An arginine on a helix stood out among the acidic and hydrophobic side chains of this site on an SRPBCC family protein from Actinomycetota. The binder was a nanobody, numbered sequentially along its chain rather than by an antibody scheme. All structures and binding outcomes here were computed, not measured.

Target sequence: MAPKKIRYQSRSVETHVDATRDAVWQRIVAVIRNEVRPAQELSFEPPWRFAYEVDTADSALDFWQSTVLIRDDGPTCHIAWGLVFDPEPSEAAVDESVEILARMQASLDAIAAELA

Starting nanobody: QVQLVESGGGLVQPGGSLRLSCAASGFSIDSDEIKSMGWFRQAPGQGLEAVAAIRRKGGRTFYADSVKGRFTISRDNSKNTLYLQMNSLRAEDTAVYYCAAKLGSGFFGPSDYDYWGQGTLVTVSS

Here is the predicted structure of the unmutated complex.
Amino acid sequence: MAPKKIRYQSRSVETHVDATRDAVWQRIVAVIRNEVRPAQELSFEPPWRFAYEVDTADSALDFWQSTVLIRDDGPTCHIAWGLVFDPEPSEAAVDESVEILARMQASLDAIAAELA
Amino acid sequence: QVQLVESGGGLVQPGGSLRLSCAASGFSIDSDEIKSMGWFRQAPGQGLEAVAAIRRKGGRTFYADSVKGRFTISRDNSKNTLYLQMNSLRAEDTAVYYCAAKLGSGFFGPSDYDYWGQGTLVTVSS
């Protein structure tokens, strides 16, 4: 019998930004490194992809990986920010994931407002 | 009415120890609205650095790499007080230390903490 696949929960937030991909990249990298404070950077591909893992010691989550992807649309861009977490989350982990996603969306909205 | 007051700072030689306290008033540190409490520090000419945090529920702890193995965060709900035990102190630990409380889930930097103390100075010098 094949081993059971682990299916993590996956959610994302996104926004359009009236600024270049390079400008958005500089801001989102600063947010991730200074505010999210990842335990490990998994992939760092300027100016479009940043994947990382977060130490969940101060969280109801037992697993947290995230990826930012930025699509270049010329003078503007589109940024998506994903959250991958516990395969079978507790009620507390589900609630916390909703709050984390709202905080991620707030960060994207602030970047979009700042750069517009 | 909400207040966090740090104490226990002072001058200490390298290799010494200090215990910081953070007395909370106007709220219970064991309230369901408090997700975690933590210590931040600011060295001269530097930004705020997260030092340690402790979740209210379950008591899980986080430590900055620079202090792991030397510092211990703890709390005493009956005294409504958060503690930071600092051992094997080094000159680079010199900073103003701030106690803070986090009401919501979010990120782990200072902009995600809601209640703040006024700070206590720790100086590590020969």
């Amino acid at each position: 019998m094949a081993p059971k696949k682990i299916r993590y929960q996956s959610r994302s937030v996104e926004t359009h930004v009236d600024a270049t991909r390079d400008a958005v990249w500089q801001r989102i990298v600063a947010v991730i490194r200074n505010e999210v404070r990842p335990a490990q950077e998994l992939s760092f591909e300027p100016p479009w992809r940043f994947a990382y893992e977060v130490d969940t010691a101060d969280s109801a989550l037992d697993f947290w990986q995230s990826t930012v992807l930025i699509r270049d649309d010329g003078p503007t861009c589109h940024i998506a920010w994903g959250l991958v977490f516990d395969p079978e989350p507790s009620e507390a982990a589900v609630d916390e994931s909703v709050e984390i996603l709202a905080r991620m969306q707030a960060s994207l909205d602030a970047i979009a407002a700042e750069l517009a | 009415q909400v207040q966090l007051v740090e104490s226990g700072g002072g001058l200490v030689q390298p290799g010494g120890s200090l215990r910081l306290s953070c007395a909370a008033s106007g709220f219970s540190i064991d309230s369901d609205e408090i997700k975690s409490m933590g210590w931040f520090r600011q060295a001269p000419g530097q930004g705020l650095e997260a030092v340690a945090a402790i979740r209210r529920k379950g008591g899980r702890t986080f430590y900055a790499d620079s202090v792991k193995g030397r510092f211990t965060i703890s709390r005493d709900n009956s005294k409504n007080t958060l503690y930071l035990q600092m051992n094997s102190l080094r000159a680079e630990d010199t900073a103003v230390y701030y106690c803070a409380a986090k009401l919501g889930s979010g990120f782990f930097g200072p902009s995600d903490y809601d209640y703040w103390g006024q700070g206590t100075l720790v100086t590590v010098s020969s």

Initially, the binder's CDR3 set F107 against target E35, V36, W81, R103 and M104, while CDR2 lay along the loop carrying target D58. Each mutant was built on and compared with the baseline, the best design up to that point.

The first change was D112S, and predicted binding worsened. In CDR3, binder D112 had formed a salt bridge with target R103, despite lying near the like charge of target E35. Serine gave no reliable pose, plausibly because a neutral hydroxyl could not replace that charge pair.

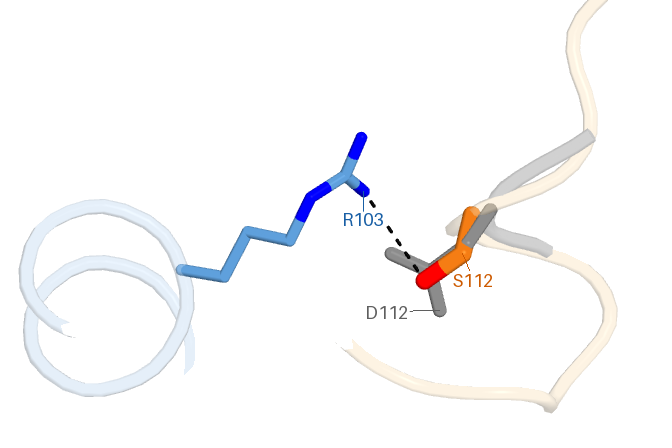
D112S is shown near target R103, with the old side chain gray, the new one orange and the target blue. In every panel, a dashed line is a polar contact in that particular model; the text counts only contacts that most of the models share.

According to the structural model, G109H left binding about the same, and it was not kept. Histidine packed against target E35, replacing glycine's backbone hydrogen bond. The pose shifted, with binder K57 gaining contact with target D58 and binder R55 losing its salt bridge to target E96, so gains and losses may have cancelled.

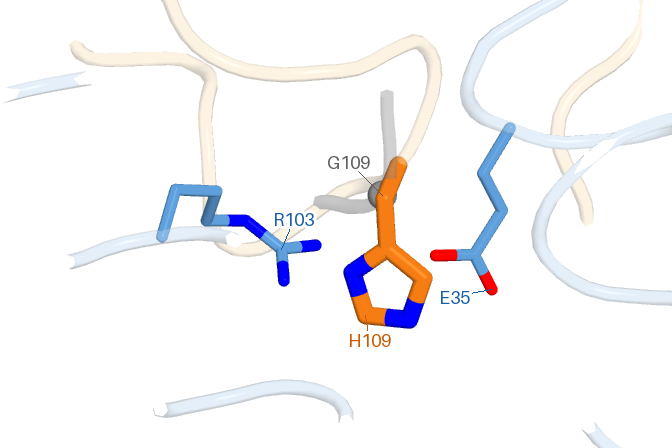
G109H is shown with target E35 and R103, the old binder overlaid on the new pose.

When the binder took on T61M/D112Y, the result was weaker predicted binding. Binder T61 in CDR2 had only grazed target A57, whereas D112 had paired with target R103. The lost charge was a likely cause, but the mutant could not be placed confidently and did not separate the two changes.

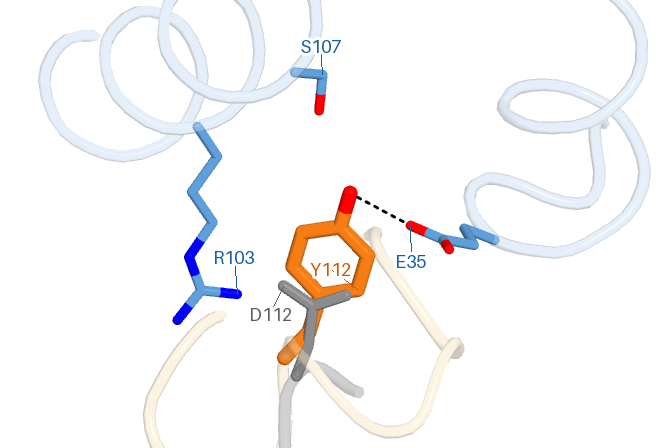
D112Y is shown with target E35, R103 and S107.

Next, R55T was examined. Modelled binding was greatly enhanced, and this mutant became the baseline. The CDR2 arginine had rested against target D58 and S59 and formed a salt bridge with E96; threonine merely brushed D58. The pose shifted, bringing binder K57 against target A57 and D58, and binder R60 against target D55. The shorter side chain may have let CDR2 settle more favorably.

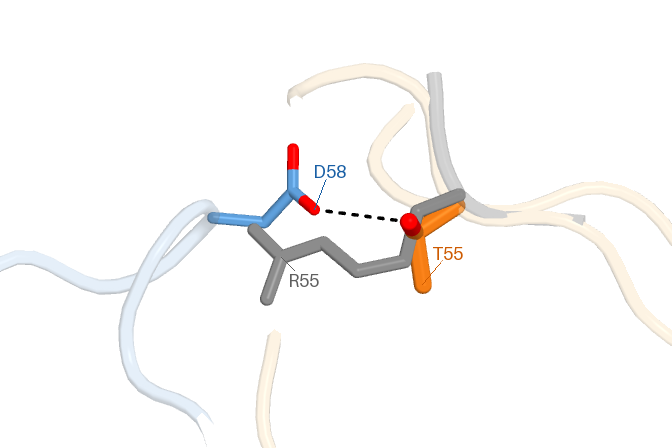
R55T is shown with target D58, the old binder overlaid on the new pose.

For G58S, the predicted consequence was better binding, and the change was carried forward. Glycine at this CDR2 position had made no lasting contact, while serine hydrogen-bonded to target D58 through both backbone and side chain. A small hydroxyl donor probably suited that acidic residue. The backbone of binder Y63 also gained a hydrogen bond to target R37.

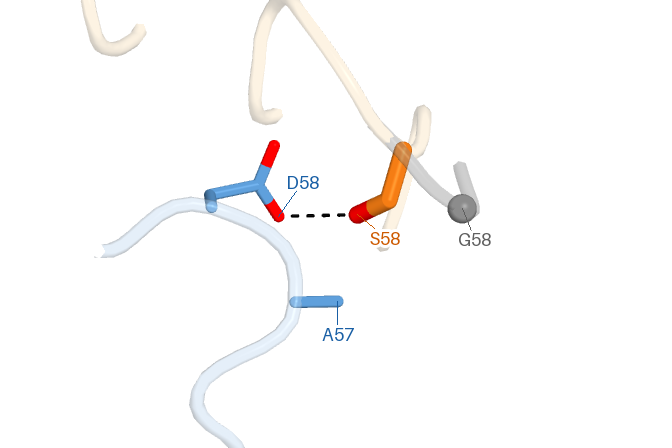
G58S is shown with target A57 and D58.

In the model, G109Y sharply decreased binding. Binder G109 now made only glancing contact with target E35, and tyrosine yielded no dependable pose. Its ring may have been too large, although histidine had been tolerated in the earlier baseline.

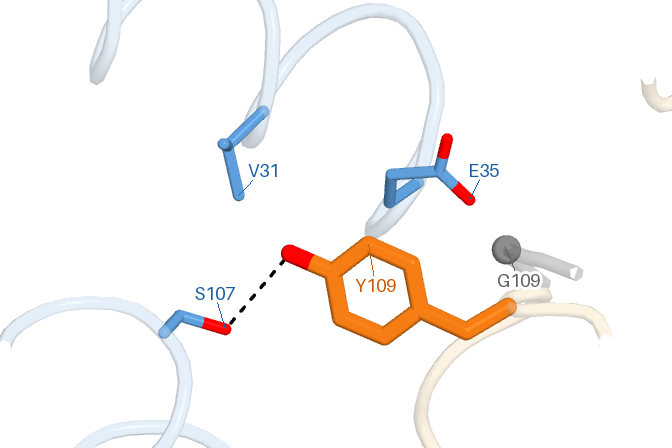
G109Y is shown with target V31, E35 and S107.

Giving the binder R60F lowered its expected binding. In CDR2, R60 had lain against target D55 and formed a salt bridge with it. Phenylalanine scarcely reached target A39, and binder T55 stopped packing against target D58. An uncharged ring seemed a poor partner for this acidic loop.

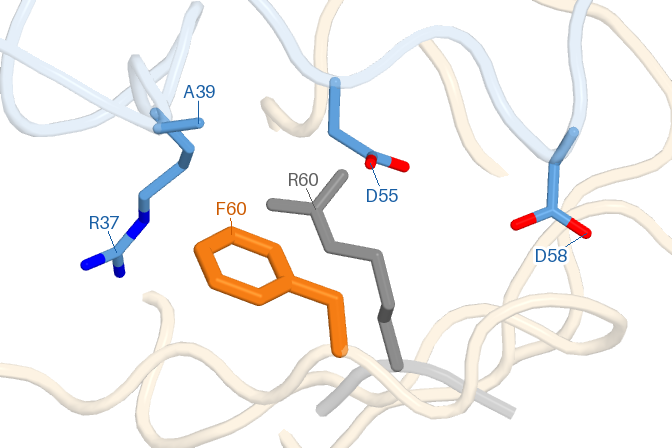
R60F is shown with target R37, A39, D55 and D58.

The next mutant carried F62Y. Computed binding was essentially unaffected, so the baseline stood. Either ring at this CDR2 position leaned on target R37, suggesting that the hydroxyl added little. A backbone hydrogen bond to that arginine was lost from binder Y63 and gained from binder F108.

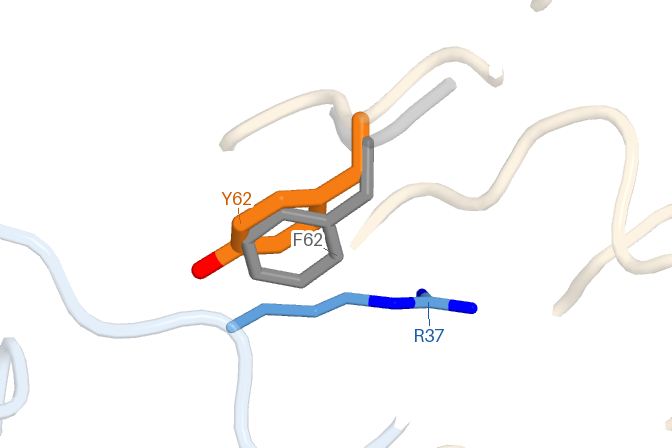
F62Y is shown with target R37.

With D112Y on its own, predicted binding became far worse. The aspartate's salt bridge and packing with target R103 gave way to an uncertain pose. Tyrosine was therefore damaging without T61M, at least in this baseline.

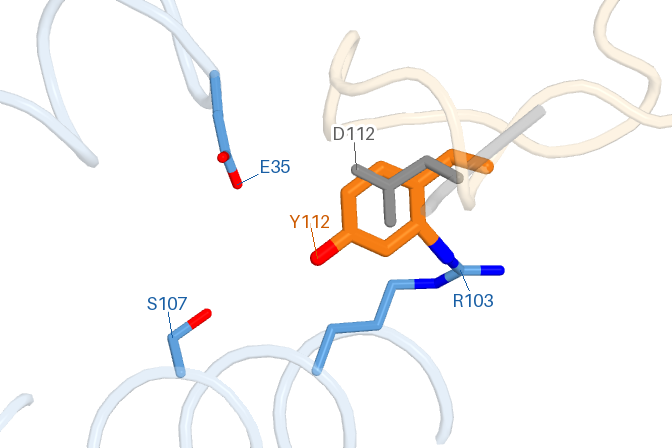
D112Y is shown alongside target E35, R103 and S107.

According to the prediction, S58N/F107W decreased binding. Binder N58 hydrogen-bonded to target D55 instead of D58, and binder T55 also lost its hold on target D58. Tryptophan in CDR3 touched the same target residues as phenylalanine had. The contacts pointed toward the CDR2 change, but a cost from the larger ring could not be excluded.

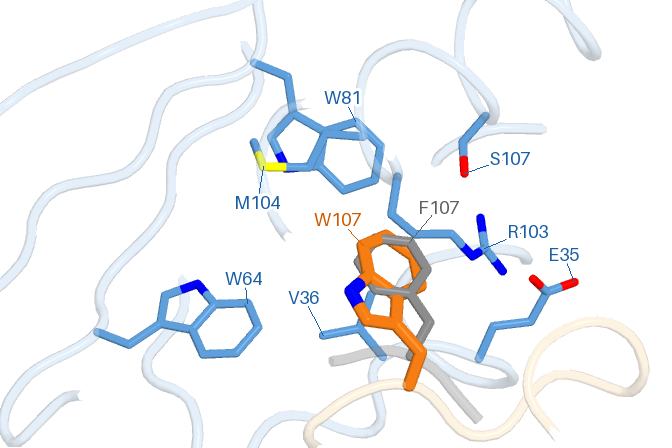
F107W is shown with target E35, V36, W64, W81, R103, M104 and S107.

When the binder acquired D112R, the result was a large loss of modelled binding. No trustworthy pose emerged. Arginine might have complemented target E35, but it removed the partner of target R103 and presumably repelled that residue.

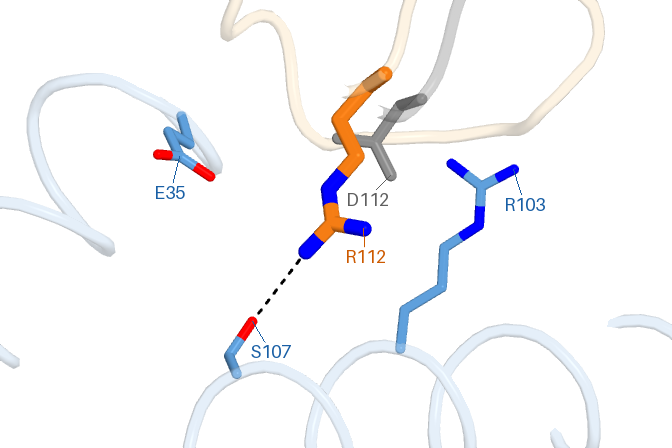
D112R is shown with target E35, R103 and S107.

Then R60Y/S105K was examined. Predicted binding was diminished. In CDR3, lysine replaced serine's hydrogen bond to target E96 with a salt bridge. In CDR2, tyrosine gave up the salt bridge to target D55 and only skimmed target R37 and P38. That loss may have outweighed any gain, consistent with R60F, though lysine's own effect remained unknown.

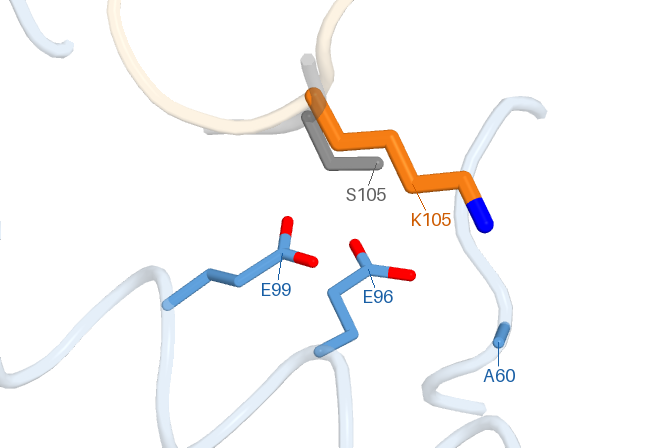
S105K is shown with target A60, E96 and E99.

For G104R/S105T, computed binding improved, and both changes joined the baseline. Binder T105 kept serine's hydrogen bond and packing with target E96 and added packing against target S59. Binder R104 lightly touched target E99, where glycine had made no consistent contact. The extra methyl group, the positive charge near an acidic helix, or both may have helped.

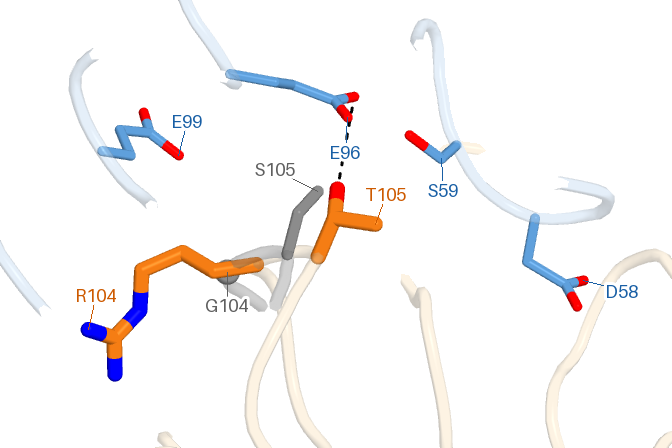
G104R/S105T is shown with target D58, S59, E96 and E99.

The model indicated that D112W greatly decreased binding. The aspartate had again been paired with target R103, and tryptophan left the binder without a convincing placement. Since small, aromatic and basic replacements all lost ground, the missing negative charge was the simplest explanation.

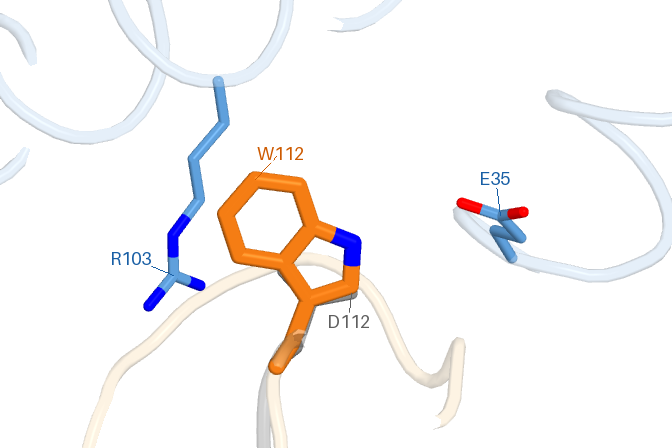
D112W is shown with target E35 and R103.

Introducing R60W resulted in weaker predicted binding. Tryptophan packed against target A39 and D55 but could not reproduce arginine's salt bridge, and binder T55 lost its packing with target D58. Aromatic surface apparently did not make up for charge.

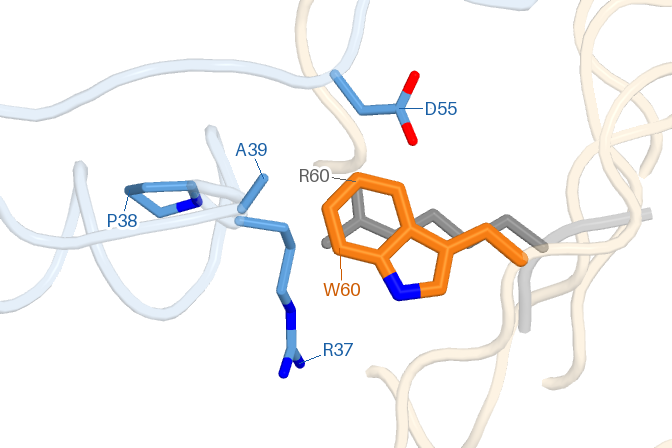
R60W is shown with target R37, P38, A39 and D55.

The best design overall carried R55T/G58S/G104R/S105T. It had a confidently modelled interface and was predicted to bind far better than the start.

Final nanobody: QVQLVESGGGLVQPGGSLRLSCAASGFSIDSDEIKSMGWFRQAPGQGLEAVAAITRKSGRTFYADSVKGRFTISRDNSKNTLYLQMNSLRAEDTAVYYCAAKLRTGFFGPSDYDYWGQGTLVTVSS

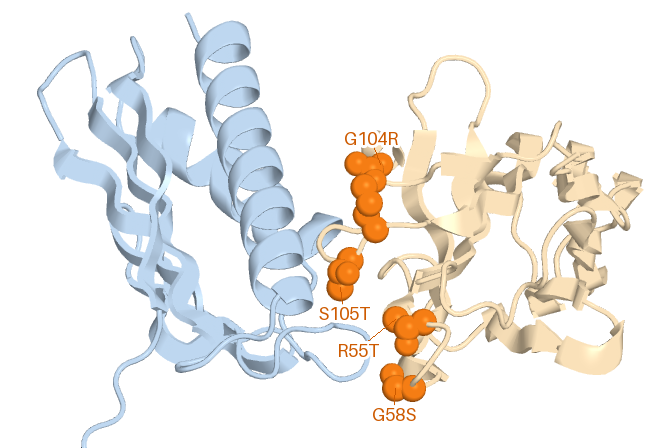
The final complex is shown with the target pale blue, the binder pale orange and the side chains that differ from the start as orange spheres.

Overall, the predictions favored a binder with two charge pairs: its D112 with target R103, and its R60 with target D55. Around target D58 they favored small hydroxyl side chains, threonine at binder position 55 and serine at 58. Binder R104 and T105, tested only together, suited the region around target E96 and E99. Binder F107 covered the patch around target V36, W81 and M104, while binder F108 and either phenylalanine or tyrosine at 62 lay against target R37. On the binder, the predictions argued against losing the acid at 112, placing an aromatic ring at 60, keeping arginine at 55, putting tyrosine at 109, or combining N58 with W107.